The target is a hemerythrin-like domain-containing protein from Hydrotalea.

Target sequence: MPIKRSEAMQPLSRQHHNALLFCLLLKKGIAKKADNSVMKDFCISFWENDLMHHFQLEEDLLYSLGNTYPVLQSGLLQMKDEHTALQQYMNQIKIHVTYAILTEYVNLLEKHVRFEERILFPHIENTINSNILQQIGKALVQEEEHNCLQYPIHFWE

Starting nanobody, numbered sequentially along the chain: EVQLVESGGGLVQPGGSLRLSCAASGYTVEDRSNGWYRQAPGKGREFVAAISPLGSTSYADSVKGRFTISRDNSKNTVYLQMNSLRAEDTAVYYCAALGYDPDFPHYWGQGTQVTVSS

Here is the predicted structure of the unmutated complex.
Amino acid sequence: MPIKRSEAMQPLSRQHHNALLFCLLLKKGIAKKADNSVMKDFCISFWENDLMHHFQLEEDLLYSLGNTYPVLQSGLLQMKDEHTALQQYMNQIKIHVTYAILTEYVNLLEKHVRFEERILFPHIENTINSNILQQIGKALVQEEEHNCLQYPIHFWE
Amino acid sequence: EVQLVESGGGLVQPGGSLRLSCAASGYTVEDRSNGWYRQAPGKGREFVAAISPLGSTSYADSVKGRFTISRDNSKNTVYLQMNSLRAEDTAVYYCAALGYDPDFPHYWGQGTQVTVSS
């Protein structure tokens, strides 16, 4: 029986849901011109507690699939390339935050998450063997669900 | 609709060079991942090269250092520069674009023949 994407890869999709909520909250802060240093700390917190681990999981579990399934190579390249670009924006945010950099960061992050949900993950699930998908699902069983609404400073309100 | 048209194939001697072109319509080449694949007689289709929307590139080990993927956004065209060609590079070369639709994960061109022979 093939494993549906929603079961095996659901932990990654739940992390994506949290990332989209992060993007919504950050966009609200940018729109109302909330304090840049507060928004910087929000971005760093989310990066360190959620995104870095999420990107590492995807790279560890998914990137090598291109070796077995060559048709996945171009999508996996885009995933890795966008992770690298997001790290570079985070480095800029840590050094000198501006509304412009925050806007570029949040727009790329949202586009990246939607690319993975709409394009990459369906392509992987429709391509790879169900046994390999099950192994990925086993590696994800212990992933915790986080909610960025629990961040203590609600600058978006 | 998305269309991909390859050109530039042909007969070339070992050690020679060719440049393949892939003219795209129905999308903007910098908005999607694009790639080149090839299929030799009696073999499956194999990955050759890809370029991401942000411009990063990836190559199969067998072509690294000899082939270069690039694009010209003003001409909406993807290229494959093939240098130091070998007999084992003989194949039909296909341009590919990553699709938006789960039912169509790739769009493919019709292919262009590359033959490396003395």
């Amino acid at each position: 029986m093939p494993i549906k994407r929603s079961e095996a890869m659901q932990p990654l999709s739940r992390q994506h849901h949290n990332a989209l909520l992060f993007c919504l909250l950050l966009k609200k802060g940018i729109a109302k011109k909330a304090d840049n240093s507060v928004m910087k700390d929000f971005c760093i917190s989310f990066w360190e507690n959620d995104l870095m681990h999420h990107f590492q999981l995807e790279e560890d579990l998914l990137y090598s699939l291109g070796n077995t399934y060559p048709v996945l190579q171009s999508g996996l390249l885009q995933m890795k390339d966008e992770h690298t670009a997001l790290q570079q924006y985070m480095n800029q945010i840590k050094i000198h935050v501006t509304y412009a950099i925050l806007t570029e960061y949040v727009n790329l992050l949202e586009k990246h998450v939607r690319f993975e949900e709409r394009i990459l993950f369906p392509h992987i699930e429709n391509t790879i063997n169900s046994n390999i998908l099950q192994q990925i699902g086993k590696a994800l069983v212990q992933e915790e669900e986080h909610n960025c609404l629990q961040y203590p400073i609600h600058f978006w309100e | 609709e998305v269309q991909l048209v390859e050109s530039g194939g042909g007969l070339v001697q070992p050690g020679g060079s060719l440049r393949l072109s892939c003219a795209a319509s129905g999308y903007t080449v910098e908005d999607r991942s694009n790639g080149w694949y090839r299929q030799a007689p009696g073999k499956g289709r194999e990955f050759v090269a890809a370029i991401s929307p942000l411009g990063s590139t990836s190559y199969a080990d067998s072509v690294k250092g000899r082939f270069t993927i690039s694009r010209d956004n003003s001409k909406n065209t993807v290229y494959l520069q093939m240098n130091s060609l070998r007999a084992e590079d003989t194949a039909v070369y296909y341009c590919a674009a990553l699709g938006y639709d789960p039912d169509f994960p790739h769009y493919w061109g019709q292919g262009t023949q590359v033959t490396v022979s003395s």

All structures and binding effects described here are predicted by computation, and none has been measured.

## Mutant 1: R32Y+S33A+H106F

In the nanobody's CDR1, Arg32 has no persistent contact, while Ser33 lies against target Ser74 and hydrogen-bonds to its backbone and to Gln78. His106, in CDR3, touches target Val71 and bonds to its backbone. With all three replaced, the modelled interface improves, and this mutant becomes the baseline.

Tyr32 now rests on target Phe115 and Ile119. Ala33 stays against Ser74 and bonds to Gln78 through its own backbone, and Phe106 meets target His123. In the framework, Tyr37 gains a hydrogen bond to Val71's backbone and Trp108 settles against the same residue, while binder Pro102 leaves target Pro122. Better cover of hydrophobic surface probably helps, though the mutations share the credit.

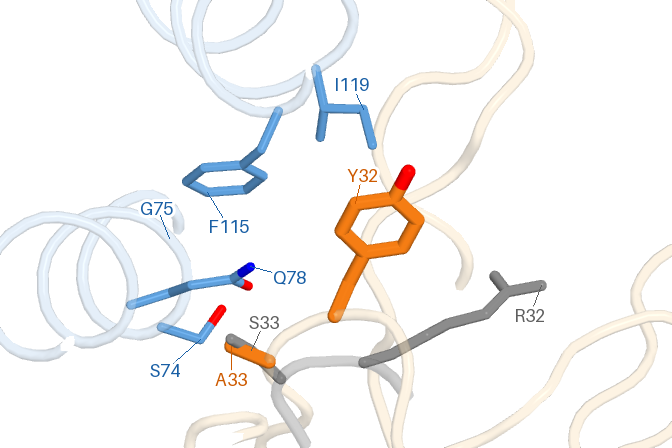
S33A and R32Y near target Ser74, Gln78, Phe115 and Ile119, with old side chains gray, new ones orange and target residues blue. In every panel, a dashed line is a polar contact in that particular model; the text counts only contacts that most of the models share.

## Mutant 2: S52N+L54F+S58T

These positions are in CDR2. Ser52 touches target Leu77 and hydrogen-bonds to Asp81, Leu54 lies across Asp81 and Glu82, and Ser58 meets Leu77. Predicted binding is much weaker, and the baseline stands.

The nanobody has no reliable placement, so there are no new contacts to read. Every replacement is larger, which may crowd a loop lying close to the target helix.

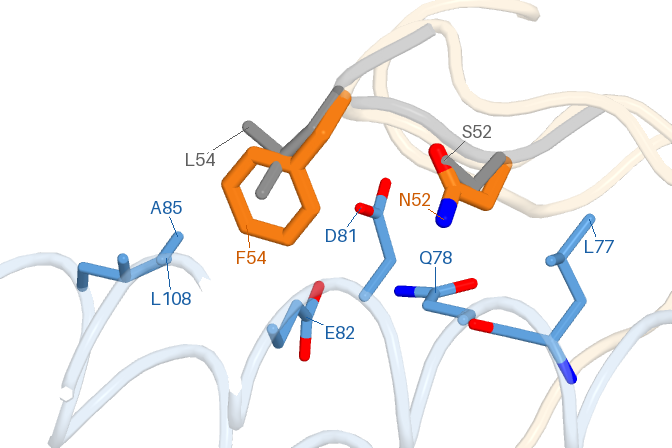
S52N and L54F, overlaid on the baseline pose, near target Leu77, Gln78, Asp81 and Glu82.

## Mutant 3: G55A

Gly55, in CDR2, only grazes target Asp81. The mutant ranks lower and is set aside.

Ala55 grazes Asp81 too, so contacts offer no explanation. The loop may need a backbone conformation that glycine adopts more easily.

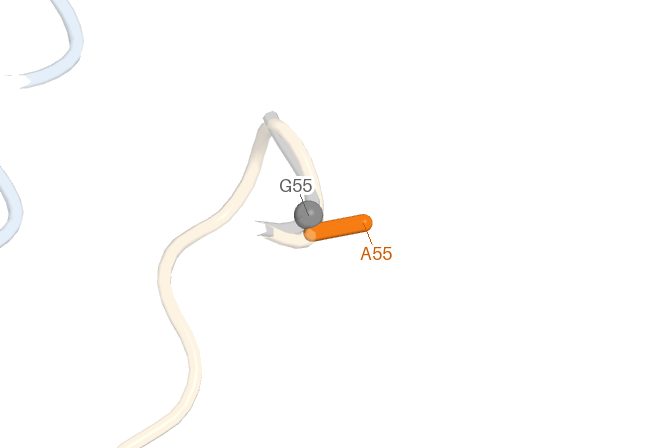
G55A, with no target residue near enough to draw.

## Mutant 4: P53N+L54S+P105G

In CDR2, Pro53 sits against target Gln78 and Leu54 against Asp81 and Glu82, while Pro105 in CDR3 contacts target His123. The calculation strongly disfavors the combination.

No dependable complex emerges. Removing the prolines could loosen both loops, and serine offers less packing surface than leucine, but these effects cannot be separated.

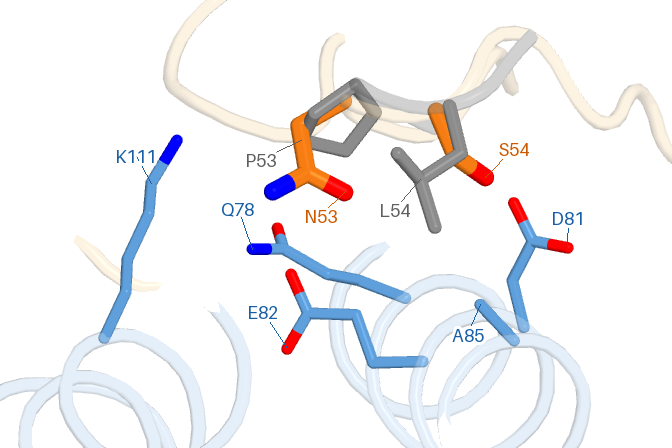
L54S and P53N, overlaid on the baseline pose, near target Gln78, Asp81 and Glu82.

## Mutant 5: S56D

Ser56, in CDR2, touches target Asp81 and hydrogen-bonds to it. The mutant is expected to be a far weaker binder.

Its position on the target becomes uncertain. The likely cause is charge repulsion, since a carboxylate now replaces a hydroxyl right beside Asp81.

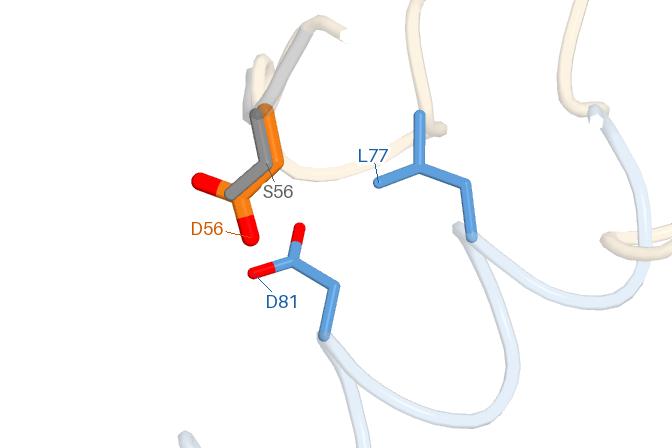
S56D, overlaid on the baseline pose, beside target Leu77 and Asp81.

## Mutant 6: P53Q+Y100F+D103F

Binder Pro53 contacts target Gln78. In CDR3, Tyr100 just brushes target Ile119, and Asp103 brushes Met1 and Ile3. This mutant ranks far below the baseline.

The prediction settles on no convincing arrangement. Pro53 is a suspect, as the best engaged of the replaced residues and one also lost in mutant 4, but the CDR3 mutations may contribute.

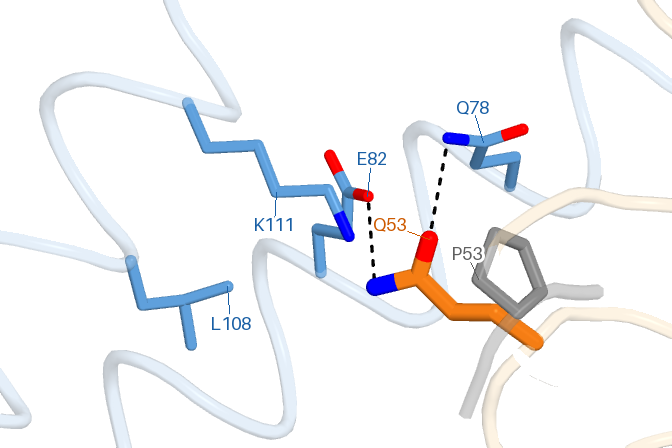
P53Q near target Gln78, Glu82, Leu108 and Lys111.

## Mutant 7: T57W

Thr57, in CDR2, makes only marginal contact with target Leu77. With tryptophan here, predicted binding is weaker.

The large ring engages Leu77 just as marginally, so its bulk buys no packing. The contacts do not show why it does worse.

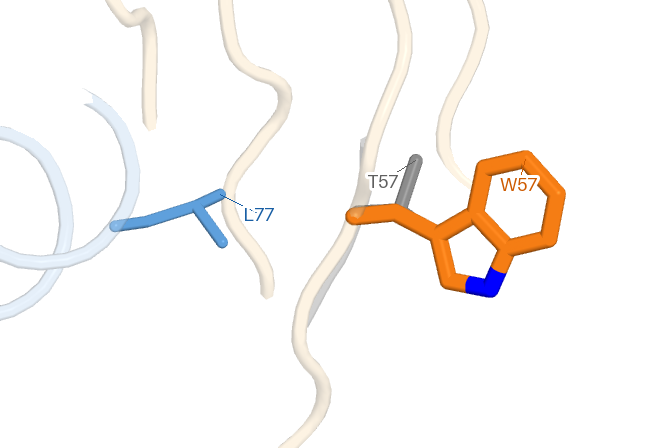
T57W beside target Leu77.

## Mutant 8: Y32Q

The baseline's Tyr32 covers target Phe115 and Ile119. On changing it to glutamine, the modelled interface deteriorates, so tyrosine stays.

Gln32 only skims target Gln78 and Ile119, and binder Pro102 loses a contact with target Ile3. This single mutation supports a role for the ring, which seems to suit the hydrophobic patch better than flexible, polar glutamine or the original arginine.

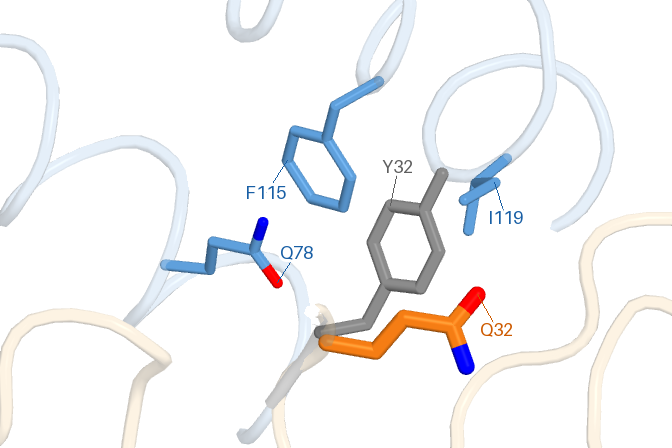
Y32Q near target Gln78, Phe115 and Ile119.

## Mutant 9: A50I+L54E+S58D

Along CDR2, Ala50 sits against target Ser74, Leu54 against Asp81 and Glu82, and Ser58 against Leu77. The mutant is heavily disfavored by the calculation.

It cannot be placed with confidence, and each mutation is a plausible cause. Ile50 may be too bulky, Glu54 would face acidic residues, and Asp58 would press a charge against leucine.

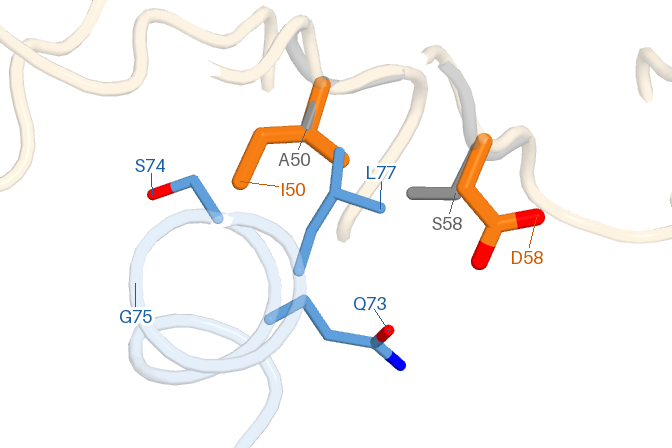
S58D and A50I, overlaid on the baseline pose, near target Gln73, Ser74 and Leu77.

## Mutant 10: G99S

Gly99, in CDR3, makes glancing contact with target Ile119. The serine version ranks lower and is not kept.

Ser99 is equally peripheral, and binder Pro102 comes away from target Ile3. A change in loop shape is possible, but the contacts leave the cause open.

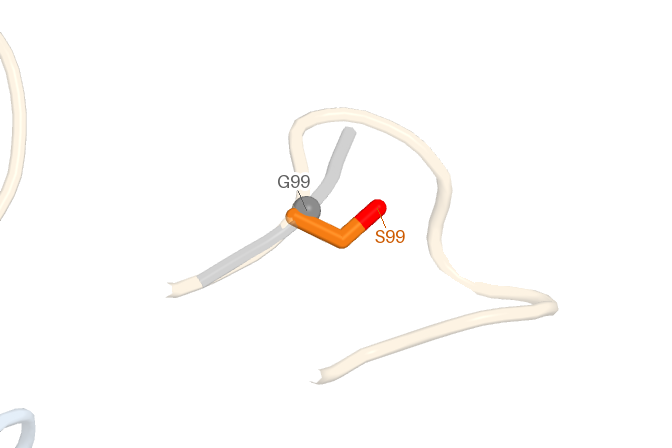
G99S, which has no target residue close enough to be shown.

## Mutant 11: S58A

Binder Ser58 rests against target Leu77. Predicted binding is essentially unchanged, and the baseline keeps its serine.

Ala58 makes the same contact, suggesting that the hydroxyl is dispensable and a small side chain is enough.

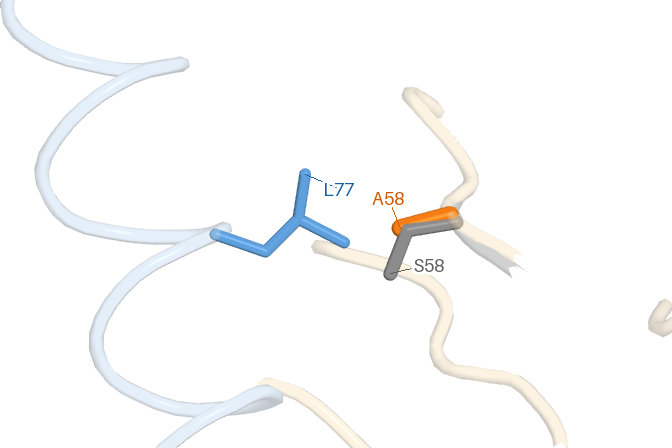
S58A beside target Leu77.

## Mutant 12: S56G

This mutation removes the side chain of binder Ser56, which contacts and hydrogen-bonds to target Asp81. The mutant is expected to be a stronger binder and becomes the new baseline.

Gly56 bonds to Asp81 through its backbone. Elsewhere, binder Phe106 gains contact with target Val71, and Pro102 loses Ile3. Glycine may let the loop present its amide to the carboxylate more comfortably, which fits a position where serine is tolerated and aspartate is not. The Ile3 contact appears to be expendable.

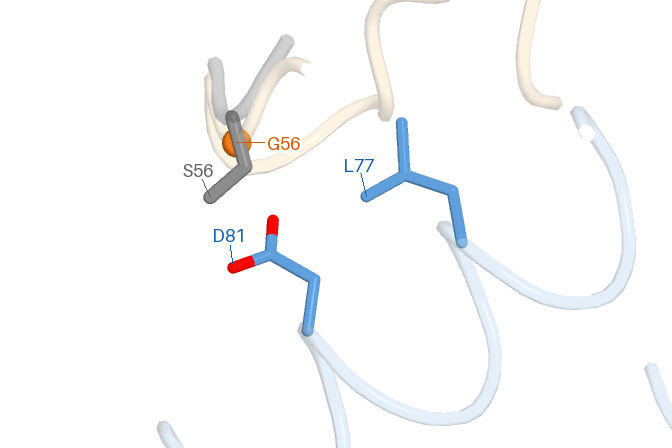
S56G beside target Leu77 and Asp81.

## Mutant 13: A33S+G56S+P105Y

Binder Ala33 touches target Ser74 and makes a backbone hydrogen bond to Gln78, Gly56 makes one to Asp81, and Pro105 meets His123. The modelled interface deteriorates sharply.

No trustworthy binding mode remains. Both serines were present in the well-placed starting design, so suspicion falls on Tyr105, which may crowd His123 or reshape CDR3. It is not tested alone, however.

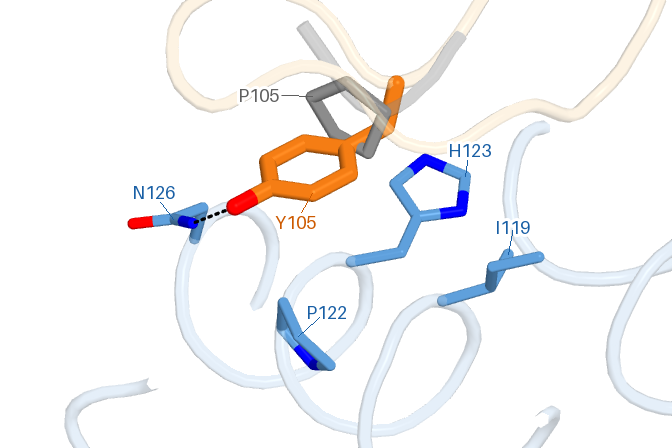
P105Y near target Ile119, Pro122, His123 and Asn126.

## Mutant 14: Y32L+S52L+D103I

Binder Tyr32 covers target Phe115 and Ile119. Ser52 nestles among target Leu77, Gln78 and Asp81, hydrogen-bonding to the last, while binder Asp103 has no lasting contact. The mutant ranks much lower.

The model finds no secure position for it. Leu52 cannot make serine's hydrogen bond and probably lacks room, and Leu32 gives up the aromatic ring, though no single mutation can be blamed.

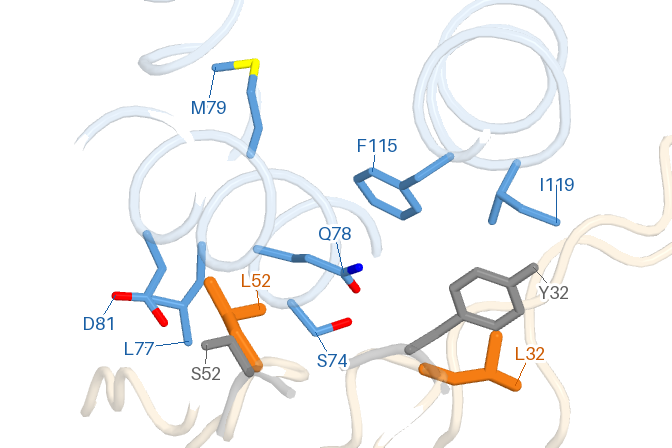
S52L and Y32L, overlaid on the baseline pose, near target Leu77, Gln78, Asp81, Phe115 and Ile119.

## Mutant 15: P53L

Binder Pro53 lies against target Gln78. With leucine in its place, predicted binding is far weaker.

This mutation alone leaves the complex ill-defined. The mutants carrying asparagine or glutamine here fare similarly, so polarity is unlikely to be the issue. Proline's compact ring and backbone restraint probably hold CDR2 in shape.

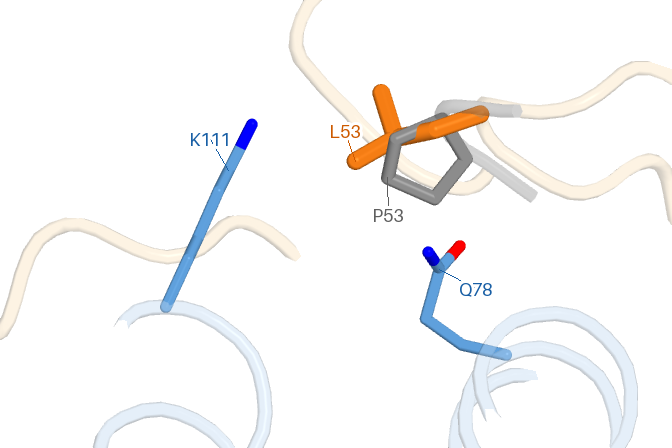
P53L near target Gln78 and Lys111.

## What the target wants

The best design is mutant 12, carrying R32Y+S33A+S56G+H106F. It ranks higher than the start, and its interface is confidently predicted.

Final sequence: EVQLVESGGGLVQPGGSLRLSCAASGYTVEDYANGWYRQAPGKGREFVAAISPLGGTSYADSVKGRFTISRDNSKNTVYLQMNSLRAEDTAVYYCAALGYDPDFPFYWGQGTQVTVSS

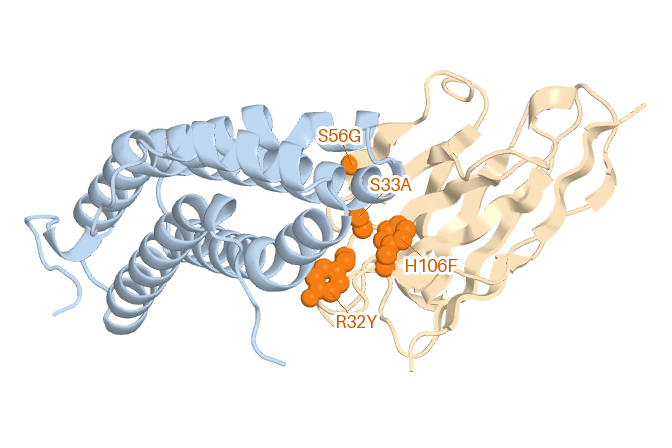
The final complex, with the target pale blue, the binder pale orange and side chains that differ from the start as orange spheres.

On this helical surface, the predictions favor aromatic and hydrophobic cover of the nonpolar patches. Binder Tyr32 and Leu98 lie on target Phe115 and Ile119, while Tyr37, Phe106 and Trp108 gather around target Val71. Tyr37 also bonds to the backbone of Pro70 and Val71, Phe47 meets target Gln73, and Pro105 and Phe106 meet His123.

From target Ser74 to Glu82, they favor a close fit of mostly small residues: binder Ala33 and Ala50 against Ser74, Pro53 against Gln78, and serine or alanine at 58 against Leu77. Target Asp81 is best served by neutral hydrogen-bond donors, Ser52 and the backbone of Gly56, with Leu54 alongside.

The calculations argue against an acidic residue next to Asp81, added bulk in CDR2, and replacing binder Tyr32, Pro53, Gly55 or Gly99. They also lean toward keeping Ser52, Leu54 and Pro105, although that evidence comes only from combined mutations.